Scientist: The target is a BMC domain-containing protein from Paenibacillus: MNRALATVKVRGLADVIRVFDLIVKNTYVELVKVLHETMGGSLVIIFRGSLGQVREAEALVMEMCILRNIDYELNVIPNFDFDIVALDNKGIEMN

The starting nanobody, numbered sequentially along its chain, is: QVQLVETGGGLVQAGGSLRLSCAASGSTFSIKNMGWFRQAPGKEREFVATIKWDSGLTYYADSVKGRFTISRDNGKNMVYLQMHSLKPEDTAIYYCAASRGWTSNRPETYDYWGQGTQVTVSS

The two are predicted to dock like this:
Amino acid sequence: MNRALATVKVRGLADVIRVFDLIVKNTYVELVKVLHETMGGSLVIIFRGSLGQVREAEALVMEMCILRNIDYELNVIPNFDFDIVALDNKGIEMN
Amino acid sequence: QVQLVETGGGLVQAGGSLRLSCAASGSTFSIKNMGWFRQAPGKEREFVATIKWDSGLTYYADSVKGRFTISRDNGKNMVYLQMHSLKPEDTAIYYCAASRGWTSNRPETYDYWGQGTQVTVSS
């Protein structure tokens, strides 16, 4: 059951591409969206899956980012209710 | 406002063990990551280990991997650094640090710092 949602925030375009490529090639999570944060110039990757899949992706992101001196911020919502949020289906926007 | 207090430093023989503790108080709900850094005389502050507060996920500097373990106490706002197989090179002031968002090996990203505890490893 794919009820976990996660966000990964990264400062630079090159670094977000590295994180995006890592997630796409090495994890089973579904990529939902990539957004620009309007302040600070950061980019945010949003992905979903089971909690186990999301935690596995988290571990890979941590390993790659710290090894390459990439600062990142990752947040997990373990049990996100996708059924309640889908009224307009416009997607998730980051502020 | 978060205050961090380290304890557990001291003098230990090479090959010995030591456990550092870090107590967090204040607005601790804002903490997302905690870590340990160390600084030897004349050197820059060096990353040792970090732990994500919610998941428990850890990362270690290569120089301490396999010898040090970072952990957190269940609900008590404590972080520990268990050190084994200590070497004279591990001699430093050890600092506990906390971040409100960023996970990083860079000290600039940590928002709160303890005052440090001295660890001295004799040969």

How does it sit?

Colleague: Every structure and every effect on binding here is computed, not measured. CDR2 lies against a target helix, with binder K52 and S55 engaging E58, L57 touching A59 and M62, and Y59 touching E63 and I66. CDR3 covers the neighboring loop and strands, where binder W102 rests on K9, R11 and D71 through E73.

Scientist: Describe how Y59S, in CDR2, binds compared with the start.

Colleague: It is predicted to bind more tightly and becomes the running best. Tyrosine lay against target E63 and I66, while serine meets M62 and I66. Binder F47 gains contact with target I66 and binder N105 packs against N69, though binder L57 leaves M62. Removing the ring may let the nanobody settle closer.

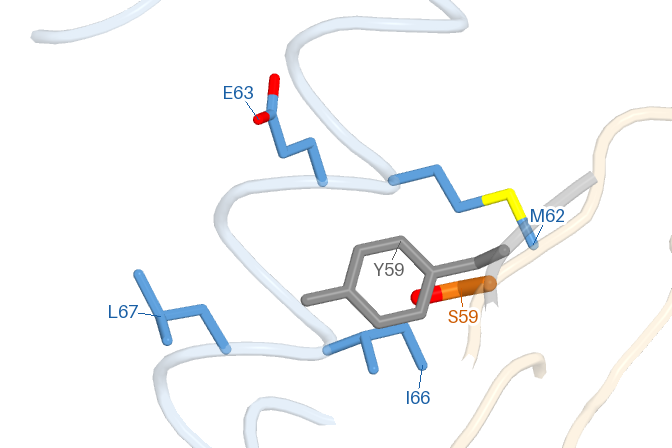
Y59S near target M62, E63 and I66, with the old side chain gray, the new one orange and target residues blue. Each close-up shows one of several predicted models, with close polar atoms joined by dashes; the text counts only contacts that most of the models share.

Scientist: Does T58N+W102F+T103V+R106D, across CDR2 and CDR3, reduce binding?

Colleague: Yes, the predicted loss is large, and no reliable pose emerges. Binder T58 only grazed the target, but W102 covered a broad patch, T103 paired with Y72's backbone, and R106 formed a salt bridge with D71. No single change can be blamed.

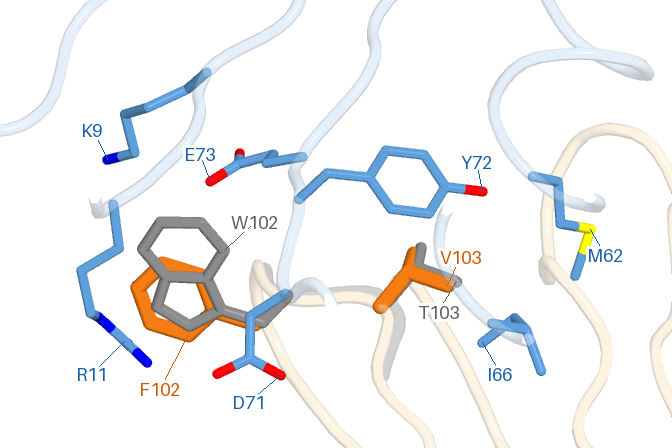
W102F+T103V overlaid on the earlier pose, near target K9, R11, D71 and Y72.

Scientist: Rate N105I, in CDR3, as positive, negative or null for affinity.

Colleague: Null is the prediction, so it isn't kept. Asparagine hydrogen-bonded to target N69 and the backbone of I66. Isoleucine gives up those bonds but still rests against both residues, so nonpolar contact perhaps compensates.

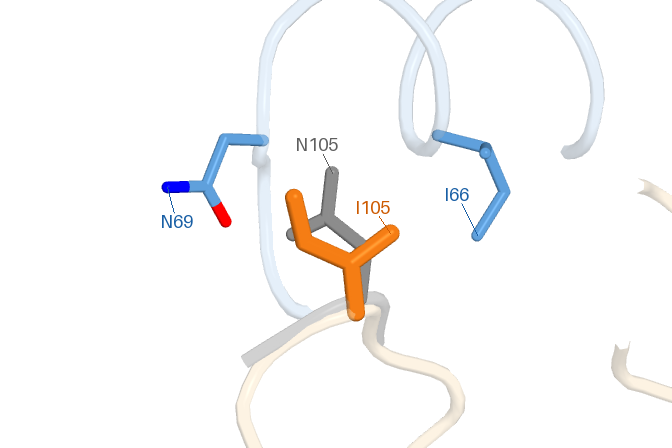
N105I beside target I66 and N69.

Scientist: How does W102Y compare with the running best?

Colleague: Modelled binding is far weaker, with no dependable placement. Tryptophan spanned target K9, R11, D71 and Y72. Tyrosine is also aromatic, but its single ring probably covers too little of that surface.

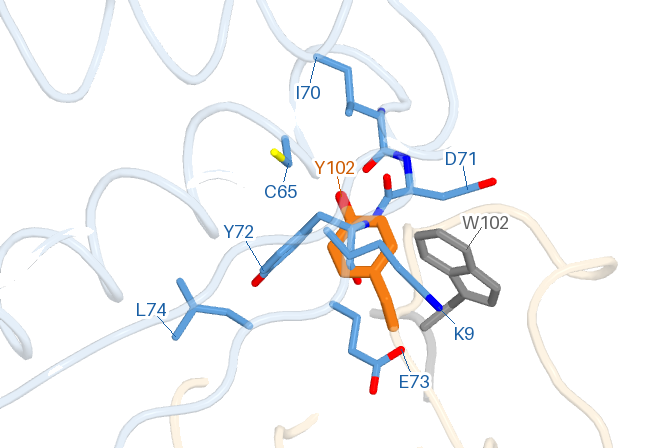
W102Y overlaid on the earlier pose, near target K9, D71, Y72 and E73.

Scientist: Does S55G+S59G+W102G+T103D, in CDR2 and CDR3, weaken binding?

Colleague: Yes, sharply, by prediction, and the pose becomes uncertain. The glycines remove the side chains that hydrogen-bonded to target E58, touched M62 and I66, and covered the K9 patch. Binder D103 also brings negative charge toward an acidic stretch. Any of these could contribute.

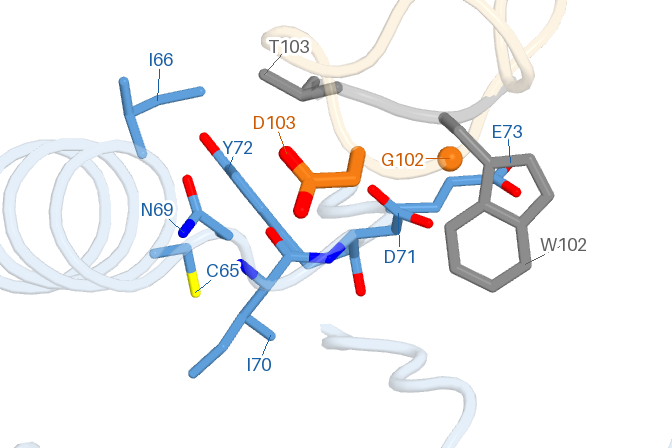
W102G+T103D overlaid on the earlier pose, near target D71, Y72 and E73.

Scientist: What is your rating for T50Y, in CDR2?

Colleague: Strongly negative for predicted affinity, with no trustworthy pose. Threonine just brushed target M62 and I66. A tyrosine ring may be too bulky for the space against that helix.

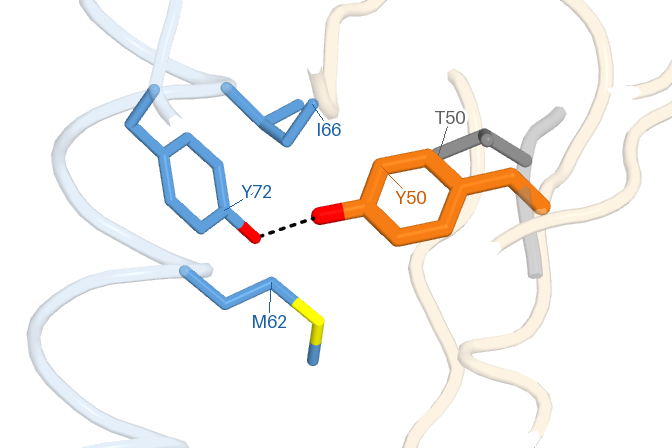
T50Y near target M62, I66 and Y72.

Scientist: Describe how T103P, in CDR3, binds.

Colleague: It is expected to bind much more weakly than the running best, and can't be placed with confidence. Threonine lay against target Y72 and shared a backbone hydrogen bond with it. Proline lacks an amide hydrogen and restricts the backbone, either of which could spoil that pairing.

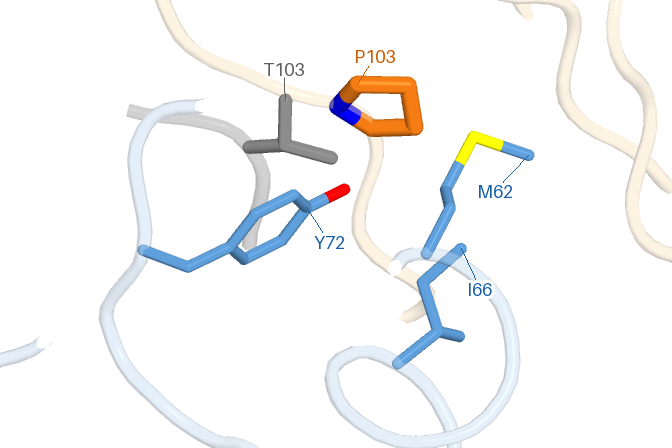
T103P near target M62, I66 and Y72.

Scientist: Does L57F+S59Y+W102Y+T103I, in the same two loops, reduce binding?

Colleague: Yes, the computed drop is steep, leaving no clear pose. Binder L57 and S59 lined the target helix, while W102 and T103 met Y72. The variant undoes the favorable Y59S and includes W102Y, already damaging alone, so it says little about the other two changes.

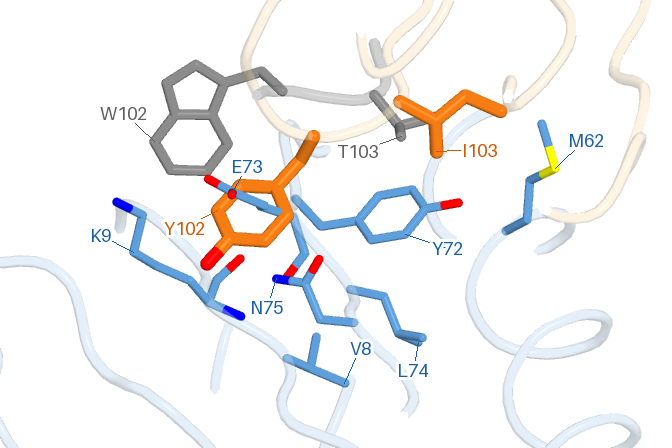
W102Y+T103I overlaid on the earlier pose, near target K9, Y72 and E73.

Scientist: Rate K32R, in CDR1.

Colleague: Null for modelled affinity, so lysine stays. In the running best it only skims target N75, whereas arginine forms a hydrogen bond there. A bond at the rim, competing with water, may be worth little.

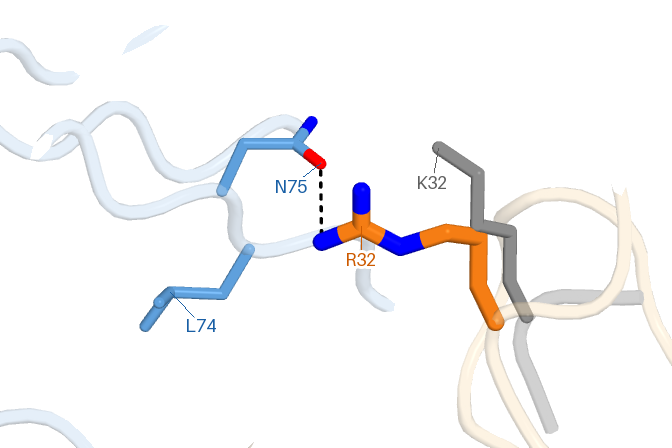
K32R beside target L74 and N75.

Scientist: How does L57R, in CDR2, compare?

Colleague: Predicted binding is far weaker, and the placement is unresolved. Leucine rested on target E58 and A59. Arginine might seem to suit the glutamate, but this spot probably prefers compact nonpolar packing, and target R55 nearby could repel it.

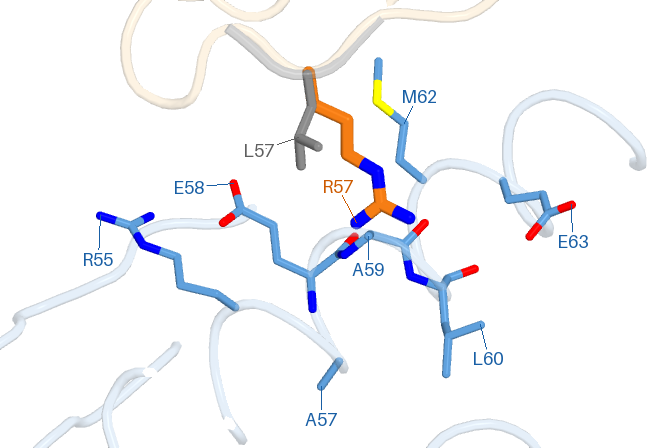
L57R overlaid on the earlier pose, near target R55, E58 and A59.

Scientist: Does W53I+T58A+N105I+T109A, in CDR2 and CDR3, reduce binding?

Colleague: No, it increases predicted binding, and all four changes enter the running best. Binder position 53 makes no steady contact before or after, 58 still grazes target M62, and 109 grazes D71 but no longer R11. Binder I105 trades hydrogen bonds for packing alone, as before, and F47 loses target I66. These contacts don't explain the gain, and no one change earns the credit.

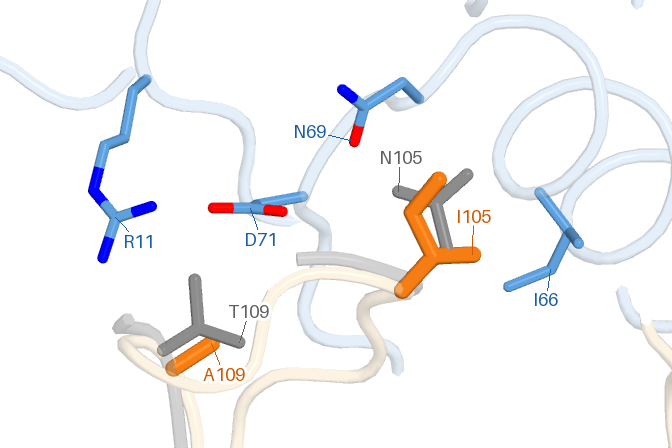
N105I+T109A near target R11, I66, N69 and D71.

Scientist: Positive, negative or null for T50V?

Colleague: Positive, the predictions say, and it joins the running best. Like threonine, valine lightly touches target M62 and I66, while binder F47 regains I66. Replacing a hydroxyl with a methyl plausibly suits this greasy patch without adding tyrosine's bulk.

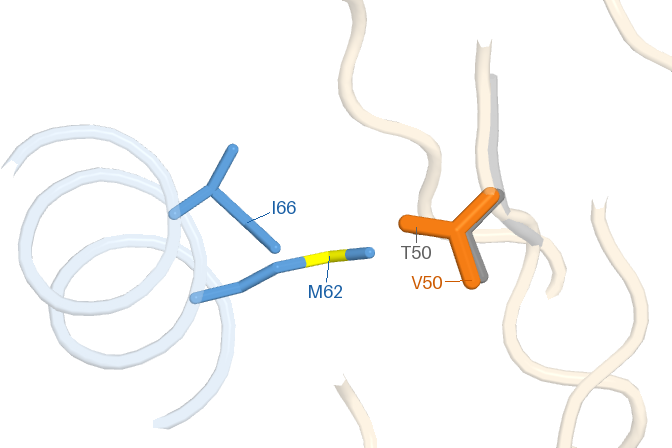
T50V beside target M62 and I66.

Scientist: Describe how R106D, in CDR3, binds on its own.

Colleague: It is modelled as binding more weakly than the running best. Arginine formed a salt bridge with target D71, despite sitting near positively charged R11. Aspartate instead puts like charge beside D71, which apparently outweighs any relief near R11.

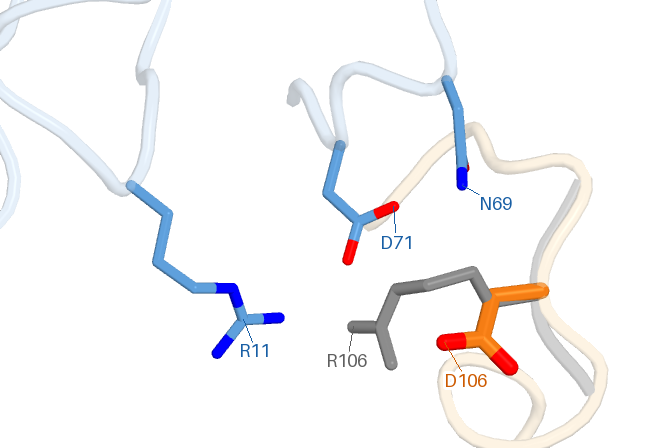
R106D near target R11, N69 and D71.

Scientist: Does G101T, also in CDR3, reduce binding?

Colleague: No, predicted binding holds, and the change isn't kept. Glycine skimmed target Y72 and E73. Threonine packs against E73, and binder K32 gains a salt bridge to that glutamate, but the added contacts bring no evident benefit.

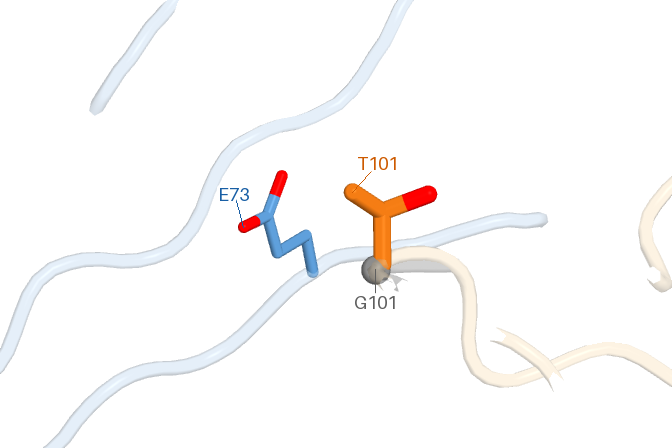
G101T beside target E73.

Scientist: Rate the reversal A109T.

Colleague: Null in the predictions, so alanine remains. Both residues only brush target D71, though binder S104 now also packs against it. Position 109 seems indifferent between the two, so T109A is an unlikely source of the earlier gain.

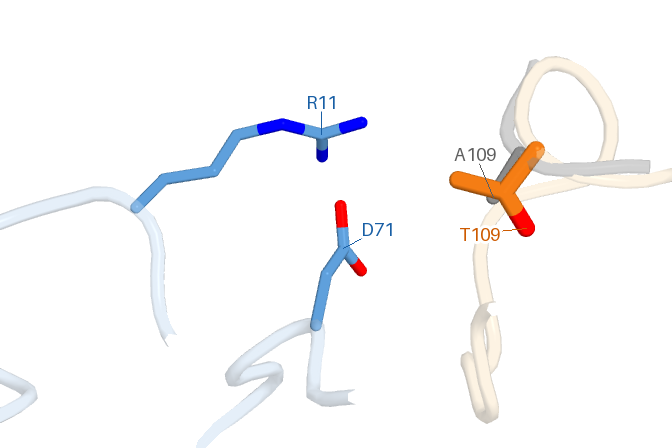
A109T near target R11 and D71.

Scientist: How does V50P+T103G+S104T+I105F, in CDR2 and CDR3, compare?

Colleague: Far weaker binding is expected, with no convincing pose. Binder V50 bordered the target helix, and the other three met Y72, D71, I66 and N69. Proline could distort the binder's strand, glycine loosen CDR3, and the larger side chains crowd the target, but these effects can't be separated.

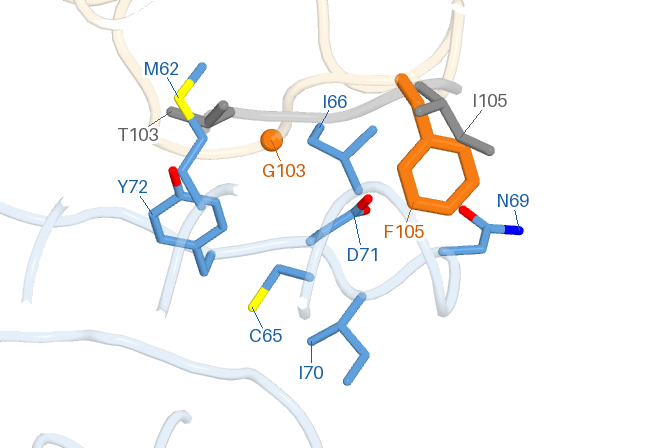
I105F+T103G overlaid on the earlier pose, near target I66, N69, D71 and Y72.

Scientist: Does K52Y+L57G+A58F+S59Q, all in CDR2, reduce binding?

Colleague: Yes, greatly, according to the prediction, although it still has a pose. Binder Y52 keeps lysine's hydrogen bond to the target L74 backbone and adds Y72, but leaves E58. Binder G57 loses leucine's packing, F58 still only grazes M62, and Q59 adds E63. New contacts appear elsewhere too, so losing the hold on target E58 and A59 is only one possible cause.

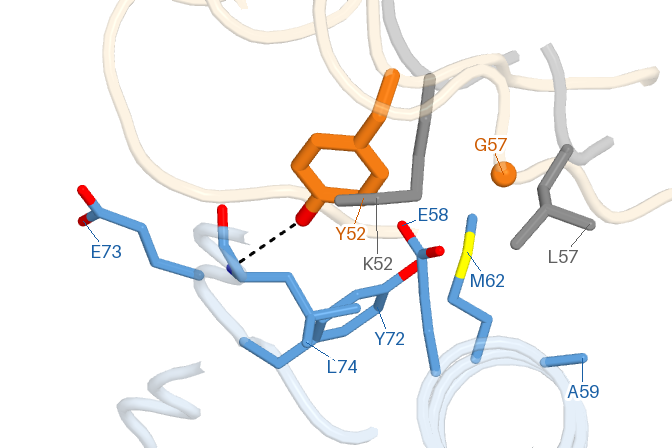
K52Y+L57G near target E58, A59, M62, Y72 and L74.

Scientist: Rate S104D, in CDR3.

Colleague: Strongly negative for computed affinity, and no firm pose remains. Serine hydrogen-bonded to target D71. Aspartate would set one carboxylate against another, probably replacing that bond with repulsion.

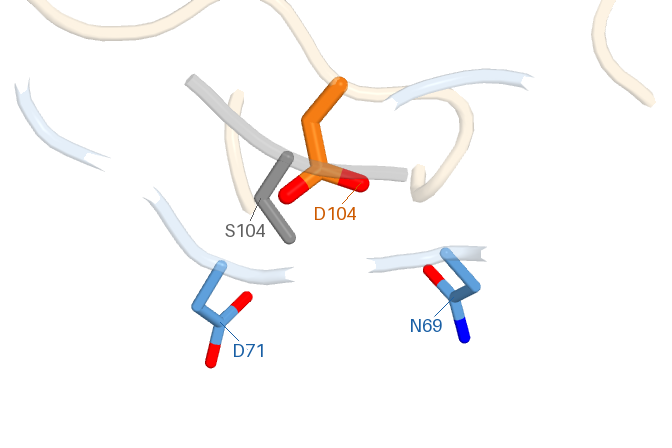
S104D beside target N69 and D71.

Scientist: Which design is best overall?

Colleague: The one carrying T50V+W53I+T58A+Y59S+N105I+T109A, which has a confidently modelled interface and far better predicted binding than the start: QVQLVETGGGLVQAGGSLRLSCAASGSTFSIKNMGWFRQAPGKEREFVAVIKIDSGLASYADSVKGRFTISRDNGKNMVYLQMHSLKPEDTAIYYCAASRGWTSIRPEAYDYWGQGTQVTVSS

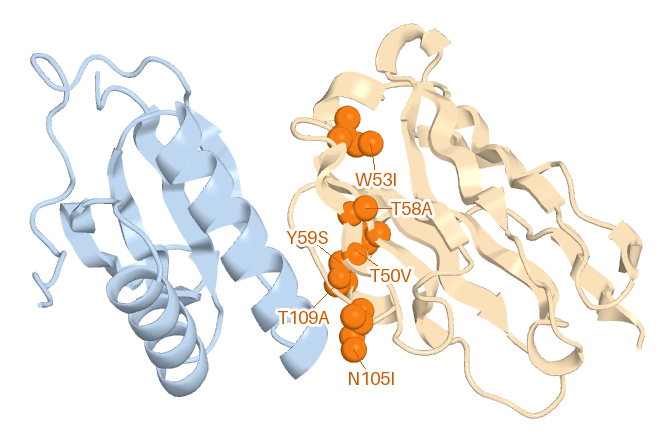
The final complex, with the target pale blue, the binder pale orange and side chains that differ from the start as orange spheres.

Scientist: What does this target want from a binder?

Colleague: The predictions favor a CDR3 with tryptophan at 102 over target K9 and R11, a backbone at 103 able to pair with Y72, and a hydrogen-bond donor at 104 and positive charge at 106 facing D71. Position 105 accepts asparagine or isoleucine.

Against target M62 and I66, they favor small side chains, valine at binder 50 and serine at 59, alongside framework F47. Binder L57 packs against target E58 and A59, with K52 and S55 also meeting E58.

They disfavor acids facing target D71 and, in the binder, proline at 103, tyrosine at 50 or 102, and arginine at 57. Extra rim contacts from binder 32 or 101 bring no predicted gain.